Client: Which surface of the bacterial ribonuclease VapC does this nanobody cover?

Target: MKRYVLDSHAMIAFFEDEAGADAVAALLREFLANKAKGYMSVVNWGEICYSTMREQGREEAEKVLLQFAKYPIELVDADQVLTHEAAKLKGAYRIAYADCFAAALSLKLKAILVTGDPEFRQLEEKVSIQWIHPNG

Starting nanobody: EVQLVESGGGLVQPGGSLRLSCAASGFLIQLYGMSWVRQAPGKGLEWIGRIARSGRLSYNPSLQSLVTISRDNSKNTLYLQMNSLRAEDTATYYCARMKGYEPWGMDYWGQGTTVTVSS

Predicted complex (target, then binder):
């Protein structure tokens, strides 16, 4: 069974009907059918929260997080081991720290990272990436 | 095969209420934005409202006090509750699936259900 790690960019694209939303919808259908497994670092979950708060306010952020919880995506805590792996990526690459948690989780789980954020091109030789749209 | 089938229309007296249903097949309703649209006889299409993938509801301001959109994921069905119906609410009511991020992109439509408000 394939494993996927979604970053906040991918989930926000789905919720906001942005470019790549249909690709994310197709994966969510696979998770709902138990044909694949979805994961997200709690750090990237937090990005969904603060991004929605900034754009739409606190009440809307809580509603979005409740809707997120209805999808079968396993939230993974950022323990010291995962944080150390994310920090090593942050030290080696010019990638946002929260994105380093998505990459570190993908490596830990031998999962495919699902994103549209082009900064992840720096990791293409190290992390398996499924791009949500072609213009990356 | 994607299909949308509206039901629940009919003849109703002024001041009455109706709940319209839109049964979806071929896709999971929770994974797409969905809209209700109506067309009165001899008129153009009028947008009623939308439920986004996130569950966020948006309504035509002129109809907001009269309508409520909801969905039931377990039945794969979209609903339109209409209250305090008036003669001008006589129309064919359609549900439509929204296409990704396109502002007016509706890729599948139902055949519609007709509501007639008359004494």
């Amino acid at each position: 069974m394939k494993r996927y790690v979604l970053d906040s960019h991918a989930m926000i694209a789905f919720f906001e009907d942005e470019a790549g939303a249909d690709a994310v919808a197709a994966l969510l259908r696979e998770f709902l059918a138990n044909k694949a497994k979805g994961y997200m670092s709690v750090v990237n979950w937090g990005e969904i929260c603060y991004s929605t708060m900034r754009e739409q306010g606190r009440e809307e952020a809580e509603k979005v997080l409740l809707q997120f919880a209805k999808y079968p995506i396993e939230l993974v805590d950022a323990d010291q081991v995962l944080t150390h792996e994310a920090a090593k990526l942050k030290g080696a690459y010019r990638i946002a720290y929260a994105d380093c948690f998505a990459a570190a989780l993908s490596l830990k789980l031998k999962a495919i990272l699902v994103t549209g954020d082009p900064e992840f091109r720096q990791l293409e030789e190290k992390v398996s990436i499924q791009w949500i749209h072609p213009n990356g | 095969e994607v299909q949308l089938v509206e039901s629940g229309g009919g003849l109703v007296q002024p001041g009455g209420s109706l709940r319209l249903s839109c049964a979806a097949s071929g896709f999971l309703i929770q994974l797409y934005g969905m809209s209700w649209v109506r067309q009165a006889p001899g008129k153009g299409l009028e947008w009623i409202g939308r439920i986004a993938r996130s569950g966020r509801l948006s309504y035509n301001p002129s109809l907001q006090s009269l309508v409520t959109i909801s969905r039931d994921n377990s039945k794969n069905t979209l609903y339109l509750q209409m209250n305090s119906l008036r003669a001008e609410d006589t129309a064919t009511y359609y549900c439509a699936r929204m296409k990704g991020y396109e502002p007016w992109g509706m890729d599948y439509w139902g055949q519609g259900t007709t509501v007639t408000v008359s004494s």

Consultant: A mostly helical patch, with hydrophobic residues such as Phe14, Leu32 and Tyr71 beside acidic Asp17 and Asp22. Numbering is sequential along each chain, with no antibody scheme. All structures and binding effects here are computed, not measured. Each mutant is compared with the best design so far, the reference.

Client: Binder Arg53 in CDR2 rests against target Phe14 and forms salt bridges with Asp17 and Asp22. Is R53P likely to harm binding?

Consultant: Yes, it is predicted to be harmful. No reliable pose emerges, but proline cannot form those bridges and may distort the loop.

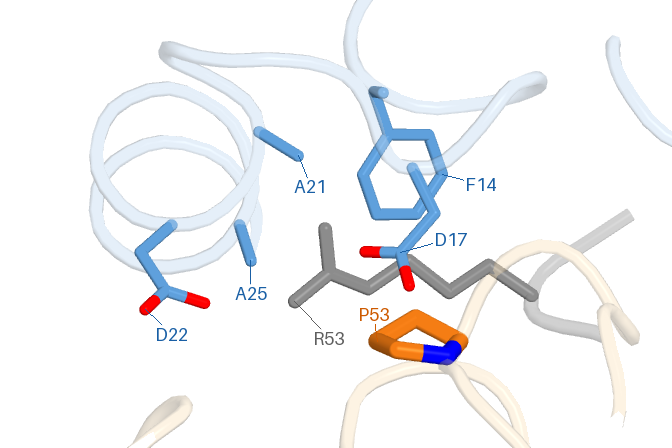
R53P, old side chain gray and new orange, with target Phe14, Asp17 and Asp22 in blue. Here and below, any dashes link polar atoms that lie close in one sampled model; the text counts only contacts that most of the models share.

Client: What does R53K, at that same bridging arginine, do to affinity?

Consultant: It reduces predicted affinity, and the pose is uncertain. Charge alone seems insufficient, perhaps because lysine cannot span two carboxylates as arginine's broad guanidinium can.

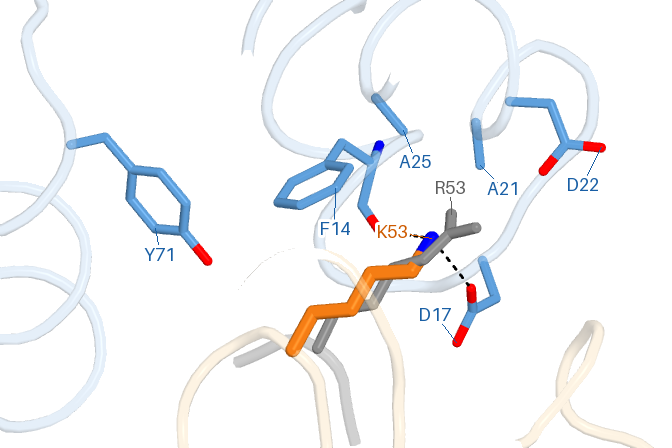
R53K beside target Phe14, Asp17 and Asp22.

Client: Is R53V likely to strengthen binding?

Consultant: No, weaker binding is expected, again without a dependable pose. Valine presumably lacks both the reach and the charge for the aspartates.

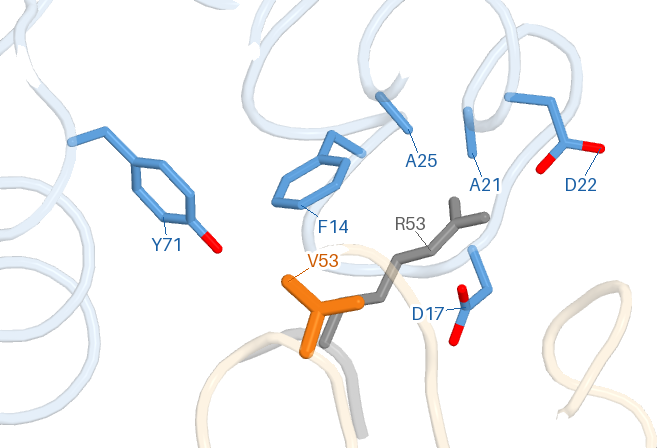
R53V laid onto the earlier design's pose, near target Phe14, Asp17 and Asp22.

Client: Binder Leu31 in CDR1 nestles among target Phe14, Leu28, Arg29, Leu32 and Tyr71. In CDR3, Gly100 grazes target Asp17, and Tyr101 lies against target Asp17 and Glu18. Does L31I/G100Y/Y101N reduce affinity?

Consultant: Yes, computed affinity decreases. The new contacts are unclear, and no single replacement can be blamed.

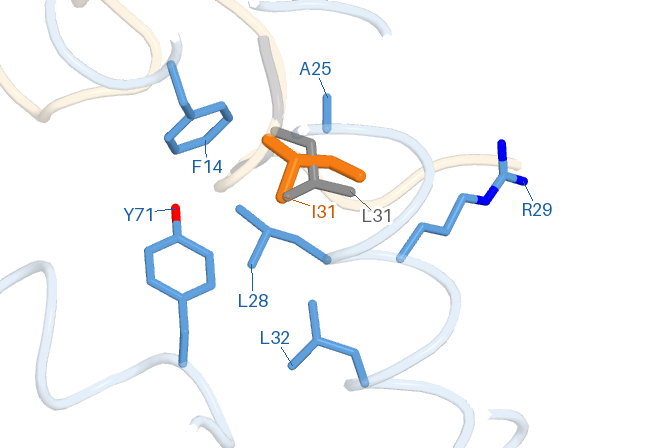
L31I among target Phe14, Leu28, Leu32 and Tyr71.

Client: Binder Arg56 in CDR2 hydrogen-bonds to target Gln56 and pairs with Glu60. How would R53P/R56T/Y101V change engagement?

Consultant: It weakens modelled engagement, leaving no trustworthy pose. R53P hurts by itself, so this says little about the other two.

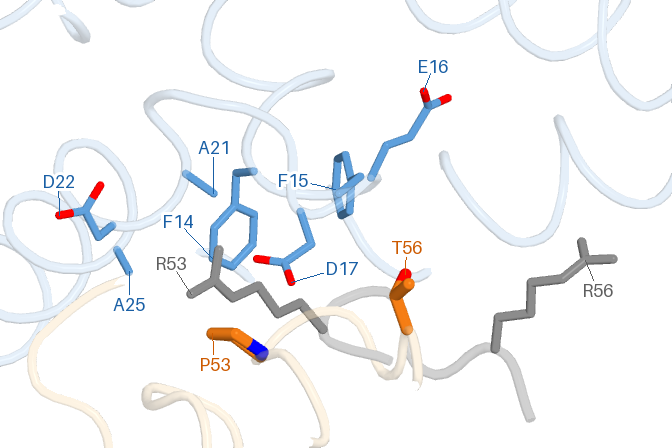
R53P and R56T, with target Phe14, Phe15, Asp17 and Asp22.

Client: Binder Gln30 in CDR1 hydrogen-bonds through its backbone to target Tyr71. Does Q30M loosen the binder's hold?

Consultant: No, the predicted hold becomes far firmer, and this mutant becomes the reference. Methionine keeps that bond and settles against target Leu32, Lys70 and Tyr71, suggesting that a nonpolar side chain suits this patch. Elsewhere, the backbone of binder Gly100 bonds to target Asp17, and binder Tyr101 gains contacts with target Glu16 and the Phe15 backbone. Binder Arg50 loses its bridge to Asp17.

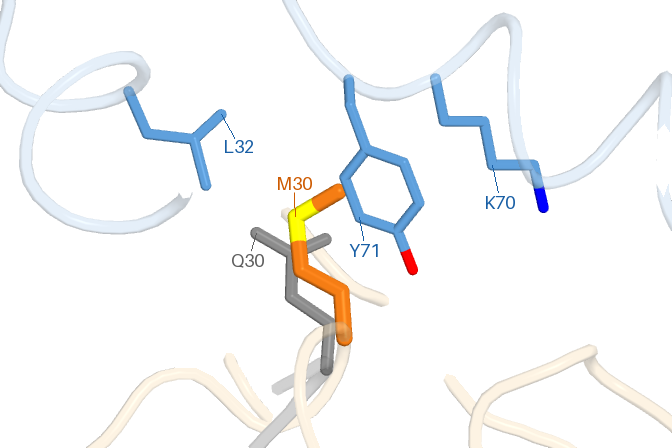
Q30M beside target Leu32, Lys70 and Tyr71.

Client: Met98 in CDR3 has no lasting contact with the target. Is M98A likely to be harmful?

Consultant: No, it is predicted to help, and is carried forward. Alanine only brushes target Asp17, and binder Tyr101 loses its bond to target Phe15, so the contacts don't explain the gain.

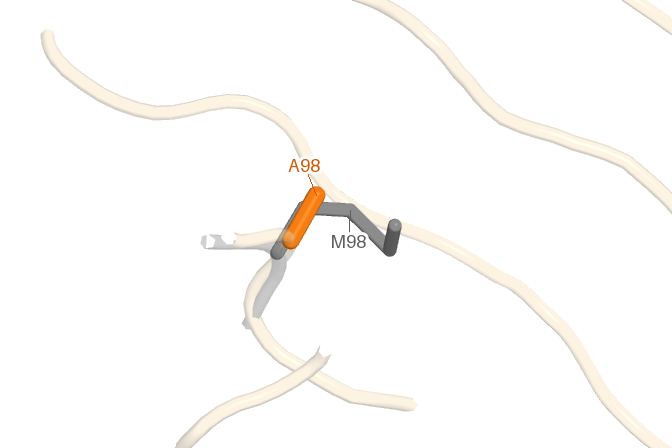
M98A, with no target residue close enough to be drawn.

Client: Binder Met30 touches target Leu32, Lys70 and Tyr71, while CDR3's Tyr101 and Glu102 make no consistent contact in this reference. What does M30I/Y101R/E102D do to affinity?

Consultant: It raises predicted affinity, giving a new reference. Ile30 keeps the backbone bond and packing with target Tyr71. Arg101 forms a salt bridge with target Glu16 and hydrogen-bonds to its backbone, while Asp102 finds no stable partner. A positive charge plausibly suits this acidic edge, but the three replacements' effects cannot be separated.

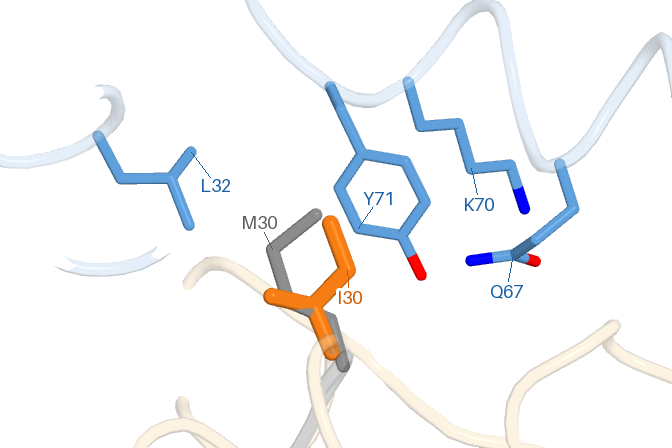
M30I near target Leu32, Gln67, Lys70 and Tyr71.

Client: The binder's Leu28 in CDR1 leans on target Leu32, its Arg56 contacts target Gln56 and Glu60, and its Gly100 bonds to target Asp17. Is L28Y/R56A/G100L likely to strengthen binding?

Consultant: No, predicted binding is far weaker. Tyr28 adds contact with target Arg29, but the bonds from positions 56 and 100 disappear, and binder Ser54 leaves target Phe15. Together, those losses probably outweigh the extra packing.

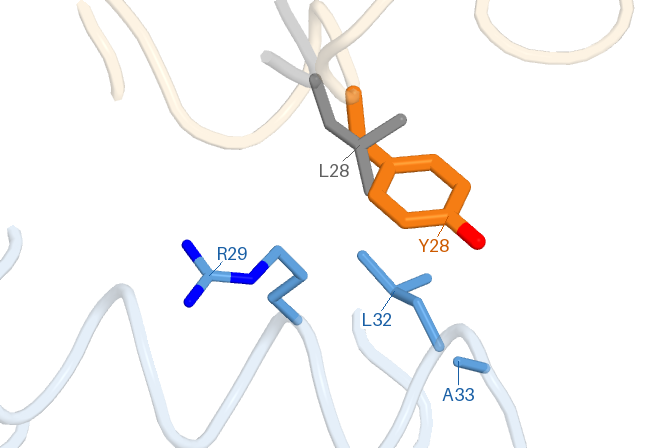
L28Y beside target Arg29, Leu32 and Ala33.

Client: Does G100A alone, at the glycine bonded to target Asp17, reduce affinity?

Consultant: Yes, computed affinity falls. The backbone bond goes, as does binder Arg56's packing against target Glu60, although binder Arg50 regains its bridge to Asp17. Even a methyl group may disfavor the loop shape that glycine permits.

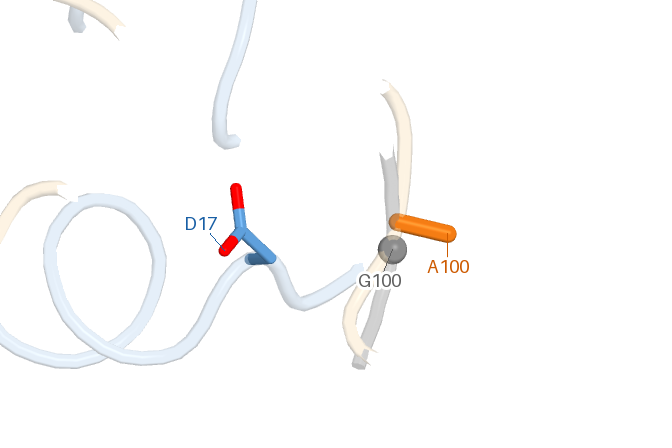
G100A beside target Asp17.

Client: Binder Ile30 both touches and bonds to target Tyr71. How would I30E change engagement?

Consultant: It weakens predicted engagement. Glutamate merely skims target Leu32, Gln67 and Tyr71, and the backbone bond is lost. A carboxylate probably prefers water to this largely nonpolar patch.

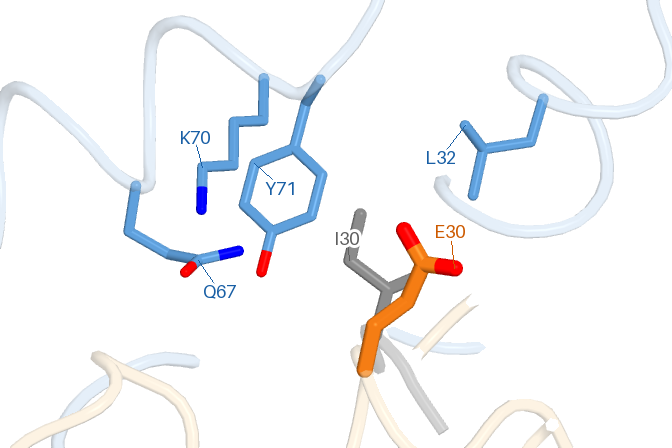
I30E near target Leu32, Gln67, Lys70 and Tyr71.

Client: Binder Leu31 still sits among target Phe14, Leu28, Arg29, Leu32 and Tyr71. Does L31M reduce the hold?

Consultant: Yes, the modelled hold is greatly reduced. Methionine touches target Phe14, Ala25 and Leu28 but gives up Arg29, Leu32 and Tyr71. Binder Arg53 also loses its bridge to target Asp22, despite new hydrogen bonds elsewhere. The pocket seems to need leucine's branched shape as well as its hydrophobicity.

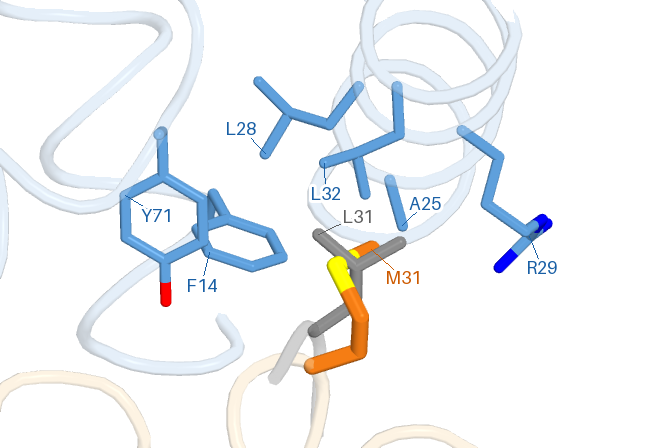
L31M among target Phe14, Ala25, Leu28, Leu32 and Tyr71.

Client: Returning to the glycine that bonds to target Asp17, is G100S likely to be harmful?

Consultant: Yes, binding is expected to suffer. Serine only grazes Asp17, and the backbone bond vanishes, as with alanine and leucine. Having any side chain here may be the problem.

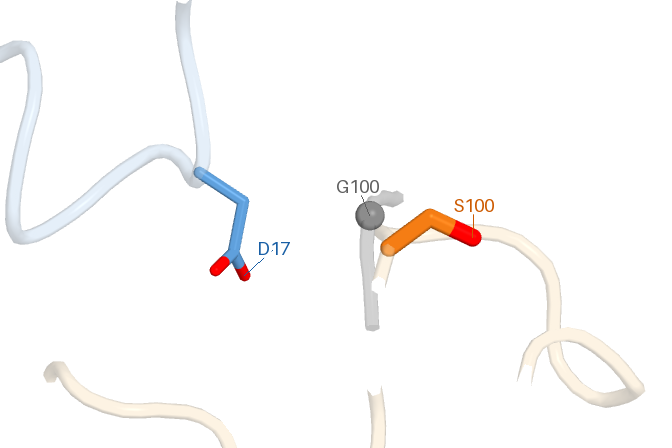
G100S beside target Asp17.

Client: Ser54 in CDR2 rests on target Phe15. What does S54I do to affinity?

Consultant: It lowers predicted affinity. Isoleucine still meets Phe15, and binder Leu31 gains contact with target Ala25, but the binder's framework Arg71 loses its hydrogen bond to target Gln67. The added bulk may shift how the nanobody sits.

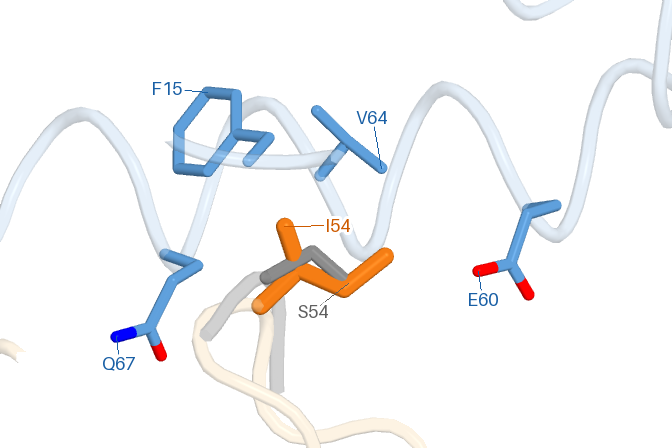
S54I near target Phe15, Glu60, Val64 and Gln67.

Client: Lys99 in CDR3 forms a salt bridge with target Asp22. Is K99R likely to strengthen binding?

Consultant: No, the prediction is about neutral, so the reference keeps lysine. Arginine bridges both target Asp17 and Asp22, perhaps adding little because binder Arg53 already engages them.

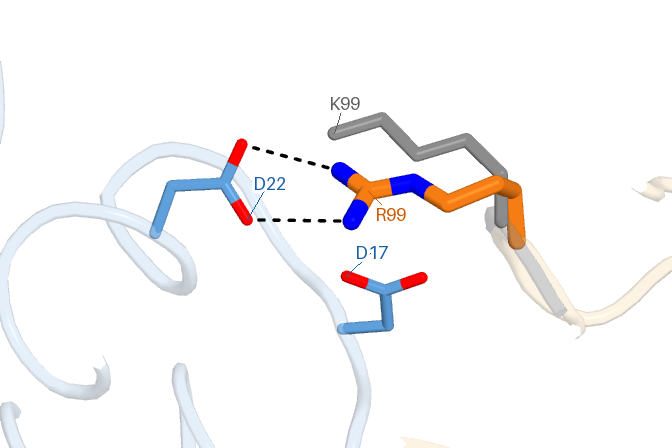
K99R beside target Asp17 and Asp22.

Client: Which design ranks highest overall?

Consultant: The one carrying Q30I/M98A/Y101R/E102D, which has a confidently modelled interface and is predicted to bind far better than the start.

Its sequence: EVQLVESGGGLVQPGGSLRLSCAASGFLIILYGMSWVRQAPGKGLEWIGRIARSGRLSYNPSLQSLVTISRDNSKNTLYLQMNSLRAEDTATYYCARAKGRDPWGMDYWGQGTTVTVSS

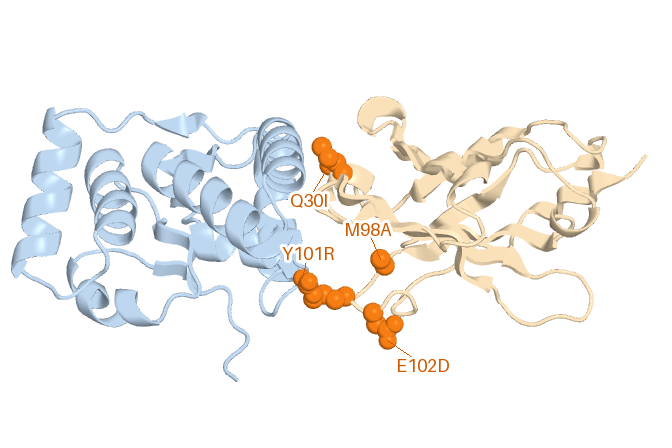
The whole final complex, target pale blue and binder pale orange, with side chains that differ from the start as orange spheres.

Client: So what does this target want from a binder?

Consultant: The predictions favor nonpolar packing from CDR1, with leucine at 31 and methionine or isoleucine at 30, against target Tyr71 and its neighbors. They also favor positive charges facing the acids: binder Arg53 for target Asp17 and Asp22, lysine or arginine at 99, and possibly Arg101 for target Glu16. Small binder residues fare better at 54, 98 and 100: serine, alanine and glycine, respectively.

They argue against replacing binder Arg53, Leu31 or Gly100, putting glutamate at 30, or putting isoleucine at 54. Keeping binder Leu28 and Arg56 looks prudent, though that evidence comes only from combined replacements.